# Reading substitutions in a minibinder against a rhodanese domain

The target is a rhodanese domain-containing protein from Spiroplasma.

Target sequence: MYITKEEYSKDPSKYFTLDVRTAIEFKVLPHFDWAINIEMDKFLKNYKSFLDEHNIENKPIVVVCNAGNRSGQTALFLIEKGYDAKTLQGGVYHYTKQKIS

Starting binder sequence: SFKEAIKGWSPGESRRLYRDLRRIILDLFVELRDMLRRVRRDRKEGRISEEAYRLYMRFYRDDAQVIREYVEDYGFPPSIASGSFRELERIAAQ

The predicted pose of the binder on its target:
């Protein structure tokens, strides 16, 4: 249910990347420009319609948030519904963290 | 550090970023506390398996660590949420 930073970074375009943080978090904190942002509660209420609108077909879903709390919950939900879903280990924070010198 | 992240920004832009980041940190704490209470209740009442419980606790620990790192990376004073993080740790250790 996890995908590593190393595996994900090989080709992020292989995945439908879903950022389930709030709009203010997505705007203010680092984020993936290719991710689709929808906060977790809104997504879970209408997940089927949302995914159909984005034409994900058979693409694996990678759910992200800051580290993995919301995205892990979302990925588990989607797996239970029969989707191919994973959460990014370490989240957006560890993926985008810059070394402070 | 916060100073490096805002290099070249106006004072107004810096204040807005600090305010928004502070709000984000405080809201994340409340959400983690609420999730931790729910997960422990669900385990006690048999609504989730032990495997699911361990996974949710990993989600919690990873997020709590990242929030601490945001506090440090952006140069917030540790007091911004220190009592709140101690409360979370106490609940998690039960």
């Amino acid at each position: 249910m996890y995908i590593t930073k190393e595996e994900y970074s090989k080709d992020p375009s292989k995945y439908f990347t879903l950022d389930v943080r709030t709009a203010i978090e997505f705007k203010v904190l680092p984020h993936f420009d290719w991710a689709i942002n929808i906060e977790m509660d809104k997504f879970l209420k209408n997940y089927k319609s949302f995914l159909d609108e984005h034409n994900i077909e058979n693409k694996p879903i990678v759910v992200v948030c800051n580290a993995g709390n919301r995205s892990g919950q979302t990925a588990l939900f989607l797996i239970e519904k029969g989707y191919d879903a994973k959460t990014l280990q370490g989240g957006v924070y560890h993926y985008t963290k810059q070394k402070i010198s | 550090s916060f100073k490096e992240a805002i290099k070249g920004w106006s004072p107004g832009e810096s204040r807005r970023l600090y305010r928004d980041l502070r709000r984000i940190i405080l809201d994340l704490f409340v959400e983690l506390r609420d999730m931790l209470r729910r997960v422990r209740r669900d385990r006690k009442e048999g609504r989730i398996s032990e495997e699911a419980y361990r996974l949710y606790m990993r989600f919690y620990r990873d997020d709590a660590q990242v929030i601490r790192e945001y506090v440090e990376d952006y140069g917030f004073p540790p007091s911004i949420a220190s009592g709140s993080f101690r409360e979370l740790e106490r609940i998690a250790a039960q």

All structures and outcomes here come from computational prediction, with none measured in an experiment.

## The contact faces of helices 2 and 3

The first mutant combines E4F and F59L, and predicted affinity decreases relative to the starting binder. That binder remains the template, the best design so far, on which each mutant is built. In it, F59 on helix 3 lies against target M1, Y2, N69, G72, Q73 and L76, while E4 on helix 1 only grazes target I100. Leucine may be too small to cover the broad patch under the ring, but the mutant has no reliable pose and the two effects cannot be separated.

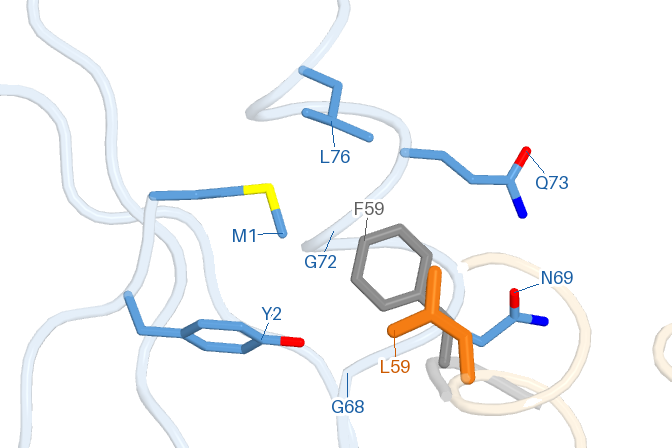
F59L beside target M1, Y2, N69, Q73 and L76, with the old side chain gray, the new one orange and target residues blue. The close-ups each come from a single predicted structure, whose polar contacts are dashed; the text counts only contacts that most of the models share.

With L55H and D63E, predicted affinity decreases sharply. In the template's helix 3, L55 rests on target L76, and D63 hydrogen-bonds to the backbone of target G68 and N69. Such bonds demand precise geometry, which the longer glutamate could upset, while histidine is a more polar partner for a leucine. Both explanations are tentative, since the mutant cannot be placed with confidence.

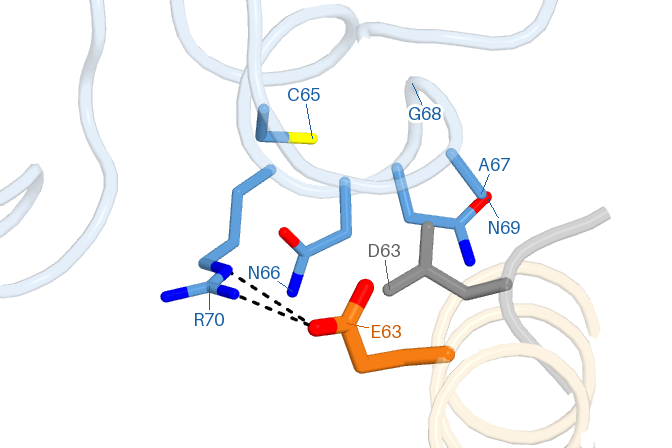
D63E beside target A67, G68, N69 and R70.

I24S on its own is expected to hurt greatly. Binder I24, on helix 2, nestles against target E25, V28 and L29. No dependable pose emerges for the mutant, but a small, polar serine probably cannot replace that nonpolar packing.

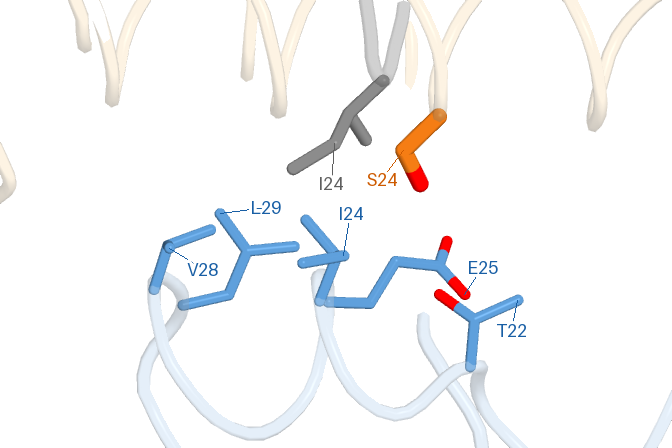
Binder I24S beside target I24, E25, V28 and L29.

The mutant carrying L28I and E69I comes out far behind in the prediction. Binder L28, on helix 2, only brushes target E25, N66 and R70. Binder E69, on helix 3, leans on target Y93, hydrogen-bonds to it and forms a salt bridge with target K97. Isoleucine can make neither polar interaction, though without a trustworthy pose either substitution could be responsible.

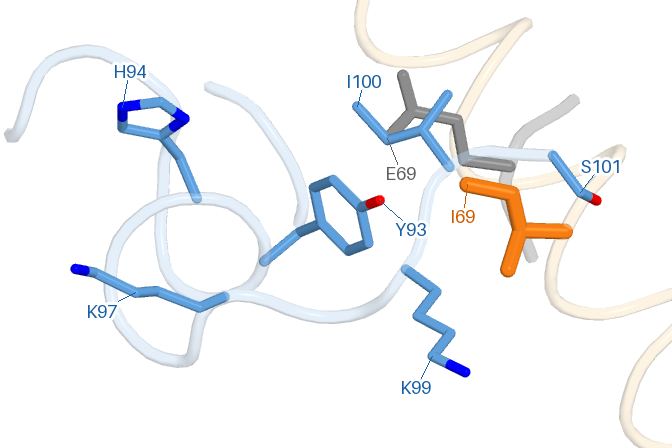
E69I beside target Y93, H94 and K97.

Pairing S1W with L21V leaves predicted affinity about the same, and neither is kept. At the binder's N terminus, tryptophan turns a glancing contact with target I100 into packing against both P30 and I100. On helix 2, the shorter valine only skims target V28 and L29, where leucine sat firmly on V28. A gain and a loss may cancel, or both may matter little.

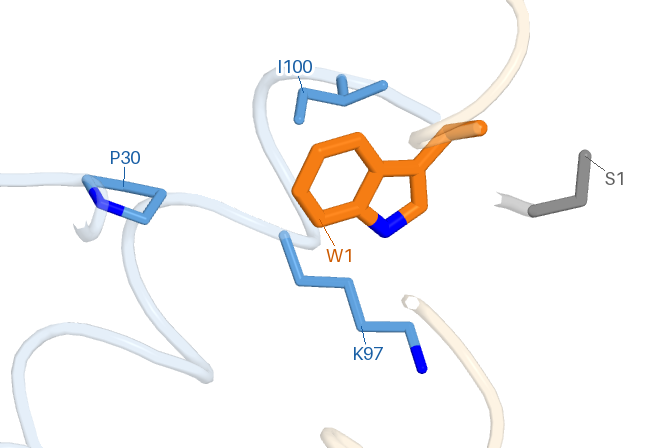
S1W near target P30, K97 and I100, with the old binder laid onto the new pose.

## Along the target helix from N69 to E80

R38Y together with F59L brings a large decrease in predicted affinity. The template's R38, on helix 2, hydrogen-bonds to target Q73, which binder F59 also covers. Changing both may strip support from this target helix, although the mutant's pose is too uncertain to show it. Both mutants containing F59L have fallen behind, but neither isolates it.

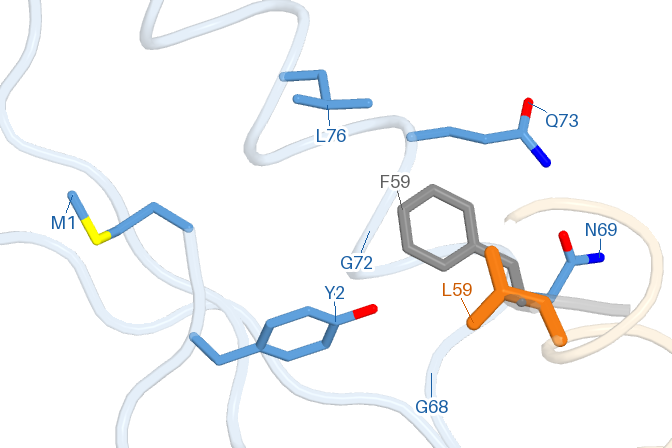
F59L beside target N69, G72, Q73 and L76.

With the single substitution M35F, predicted affinity increases greatly, and this mutant becomes the template. Methionine on binder helix 2 scarcely reaches target N69 and Q73, whereas phenylalanine packs against both. A flat, rigid ring plausibly gives these amide side chains a better surface to lie on than a flexible methionine does. Elsewhere, binder Y74 takes over from binder I24 against target L29, binder Y56 leaves target Q73, and binder E69 loses its salt bridge with target K97.

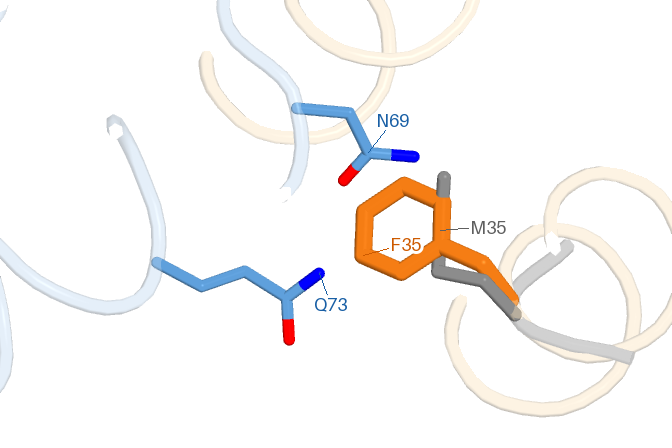
M35F beside target N69 and Q73.

F59W with Q65E comes out level in the prediction, so the template stays. Tryptophan keeps the phenylalanine's contacts, reaches target M1 and hydrogen-bonds to target Y2, and binder E69 regains its salt bridge. However, binder L55 and R58 lose their packing on target L76 and Y2, so the larger ring may gain at its neighbors' expense. Binder position 65 makes no lasting contact in either form.

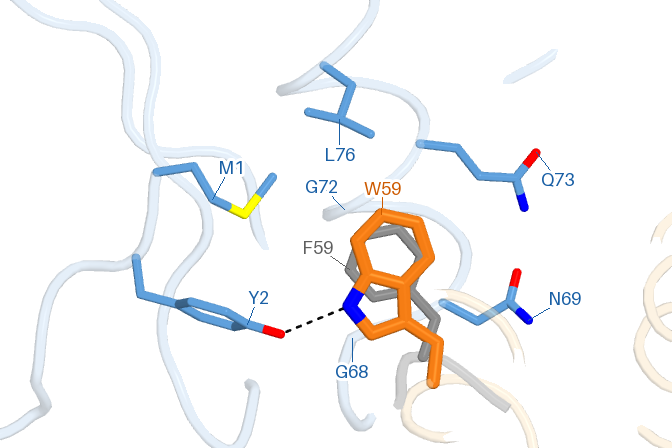
F59W beside target M1, Y2, N69, Q73 and L76.

A52R alone is expected to make little difference and is not adopted. Alanine on binder helix 3 has no stable contact, while arginine stretches across target L76 to form a salt bridge with E80. The bridge from binder E69 to target K97 also returns. Exposed ion pairs often barely repay the cost of shedding water, which may apply here.

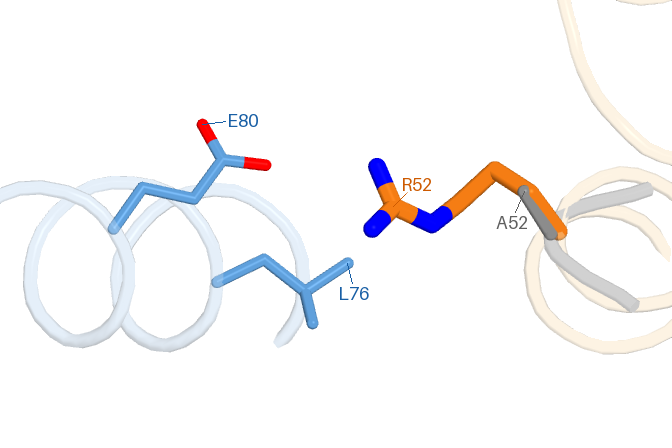
A52R beside target L76 and E80.

Predicted affinity decreases steeply when L32Q and R58Y are combined. Binder L32, on helix 2, lightly touches target N69, and glutamine makes this a hydrogen bond. Tyrosine at binder position 58 lies against target Y2, as arginine did. These contacts do not explain the loss, though burying a polar amide in place of leucine could be costly.

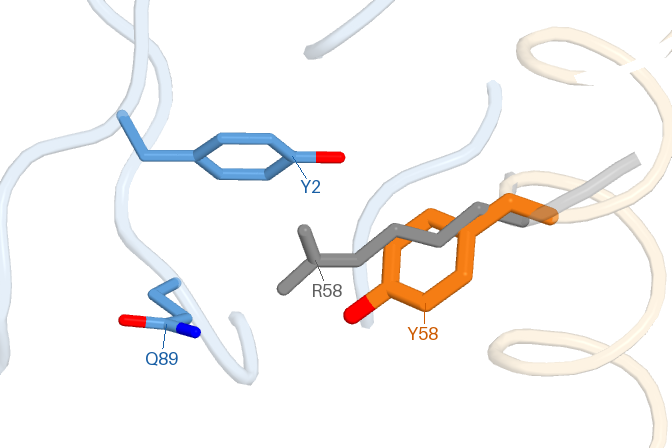
R58Y beside target Y2 and Q89.

S14K combined with A52R comes out ahead in the prediction, and both enter the template. Binder R52 again meets target L76 and E80, and binder E69 again pairs with target K97. Since A52R alone was neutral, the difference points to S14K or to the combination. Yet position 14, on binder helix 2, has no persistent target contact before or after, so the mechanism is unclear.

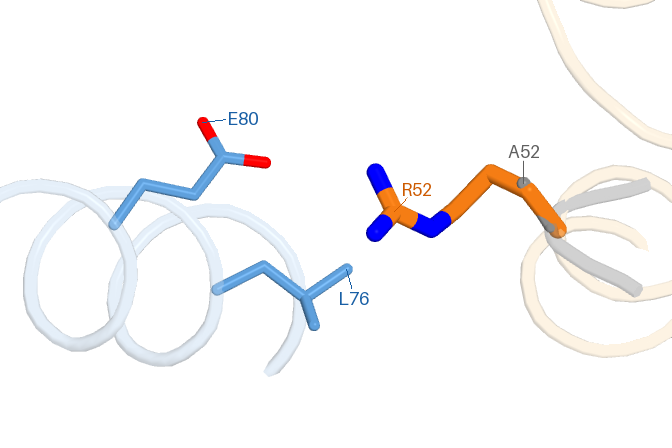
A52R, from the mutant that also carries S14K, beside target L76 and E80.

## Around target Y93, E25 and R70

L17S with E69W is expected to hurt. Serine gives up a faint contact between binder helix 2 and target V28. Tryptophan lies against target Y93 and H94 but loses glutamate's hydrogen bond to Y93 and salt bridge with K97. Binder R52 and R58 also lose polar links to target E80 and Y2. As with E69I, the result fits a preference for a carboxylate here without proving it.

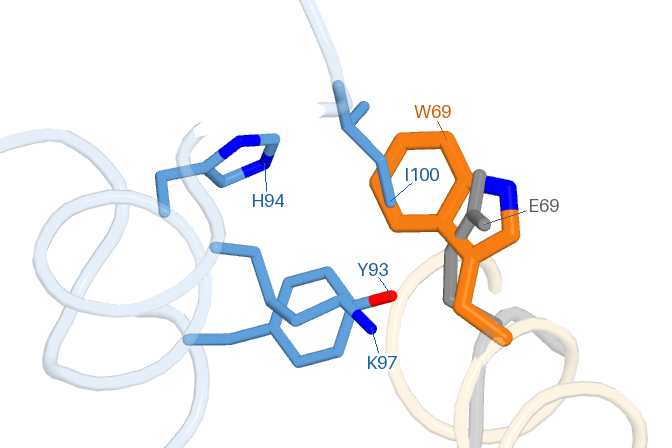
E69W beside target Y93, H94 and K97.

I24K puts the binder far behind in the prediction. Isoleucine contacts target I24, E25 and V28, while lysine keeps only E25, forming a salt bridge but bringing its charge close to the positive target R70. Several contacts from binder helix 3 also disappear. Taken with I24S, this suggests that the site needs nonpolar bulk, which an ion pair does not replace.

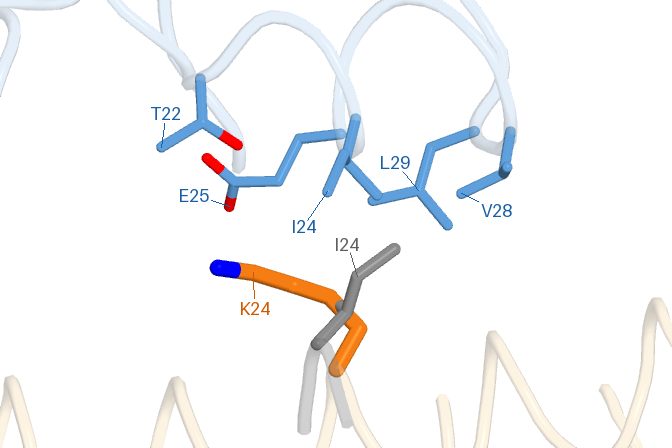
Binder I24K beside target I24, E25 and V28.

For L28E plus F59W, predicted affinity decreases markedly. Where leucine made only light contact, glutamate pairs with target R70 but sits near the like charge of target E25. Tryptophan again hydrogen-bonds to target Y2 while binder L55 and R58 lose packing, and binder R52 loses its salt bridge. F59W was tolerated alongside Q65E on an earlier template, so suspicion falls on L28E: between target E25 and R70, either charge may meet repulsion.

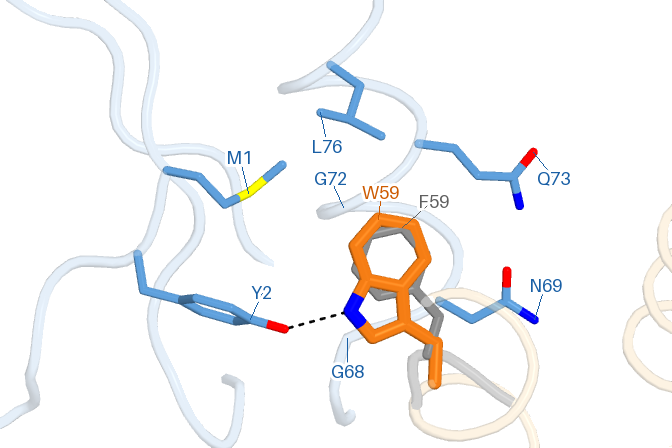
F59W, from the mutant that also carries L28E, beside target M1, Y2, G68 and N69.

## Binder positions at and beyond the rim

F29L and R40V together increase predicted affinity, and both are carried forward. Neither position on binder helix 2 holds a target contact before or after. The mutant even loses the salt bridge from binder E31 to target R70, along with packing of binder Y56 and D73 on target L76 and Y93. The contacts leave the gain unexplained, and an effect on the binder's own fold is only a possibility.

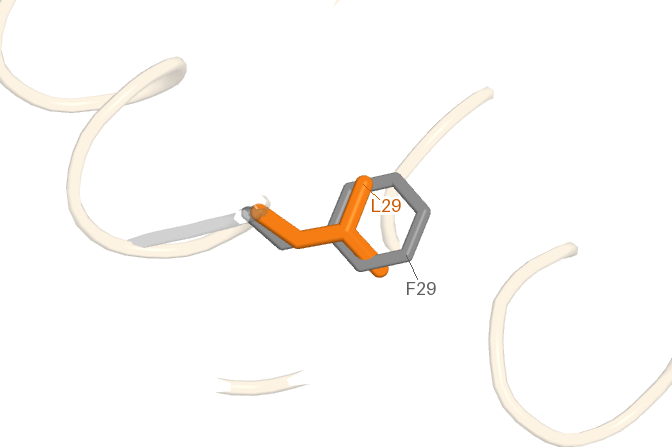
Binder F29L, with no target residue close enough to be drawn.

Y56K leaves predicted affinity essentially unchanged and is not kept. By now this tyrosine on binder helix 3 only grazes target L76, and lysine finds no regular partner, so there is probably little to lose.

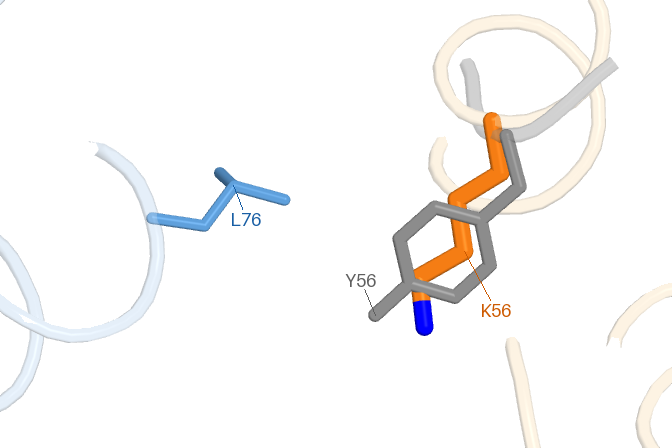
Y56K beside target L76.

## The whole interface

The best design carries S14K, F29L, M35F, R40V and A52R, and it comes out far ahead of the starting binder in the prediction, with a confidently modelled interface.

Final binder sequence: SFKEAIKGWSPGEKRRLYRDLRRIILDLLVELRDFLRRVVRDRKEGRISEERYRLYMRFYRDDAQVIREYVEDYGFPPSIASGSFRELERIAAQ

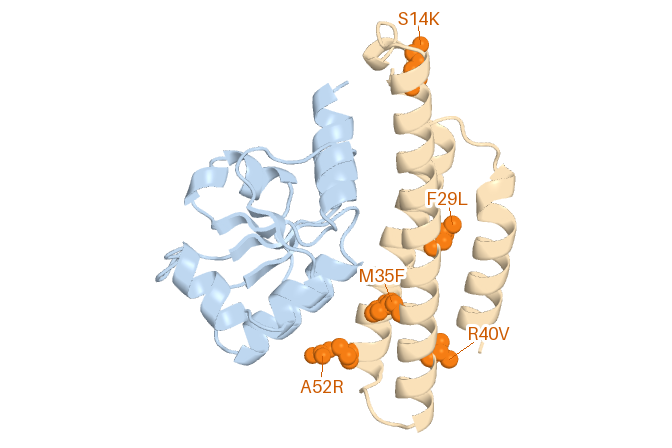
The final complex, with the target pale blue, the binder pale orange and side chains that differ from the start as orange spheres.

The predictions favor aromatic rings over the target helix bearing N69 and Q73. Phenylalanine at binder position 35 is the clearest gain, and position 59 appears to suit phenylalanine or tryptophan better than leucine. They also favor a nonpolar side chain such as isoleucine at binder position 24, facing target I24, E25 and V28.

Paired substitutions suggest, less firmly, keeping binder D63 against the backbone of target G68 and N69, binder E69 beside target Y93 and K97, and leucines at binder positions 28, 32 and 55. Binder V66, Y70, D73 and Y74 extend the modelled interface over target L29, N66, A67 and Y93, but are untested.

The predictions disfavor small polar or charged replacements in the packing near target E25 and R70. They do not reliably reward an added hydrogen bond or salt bridge, so preserve the close fit of the nonpolar and aromatic side chains first.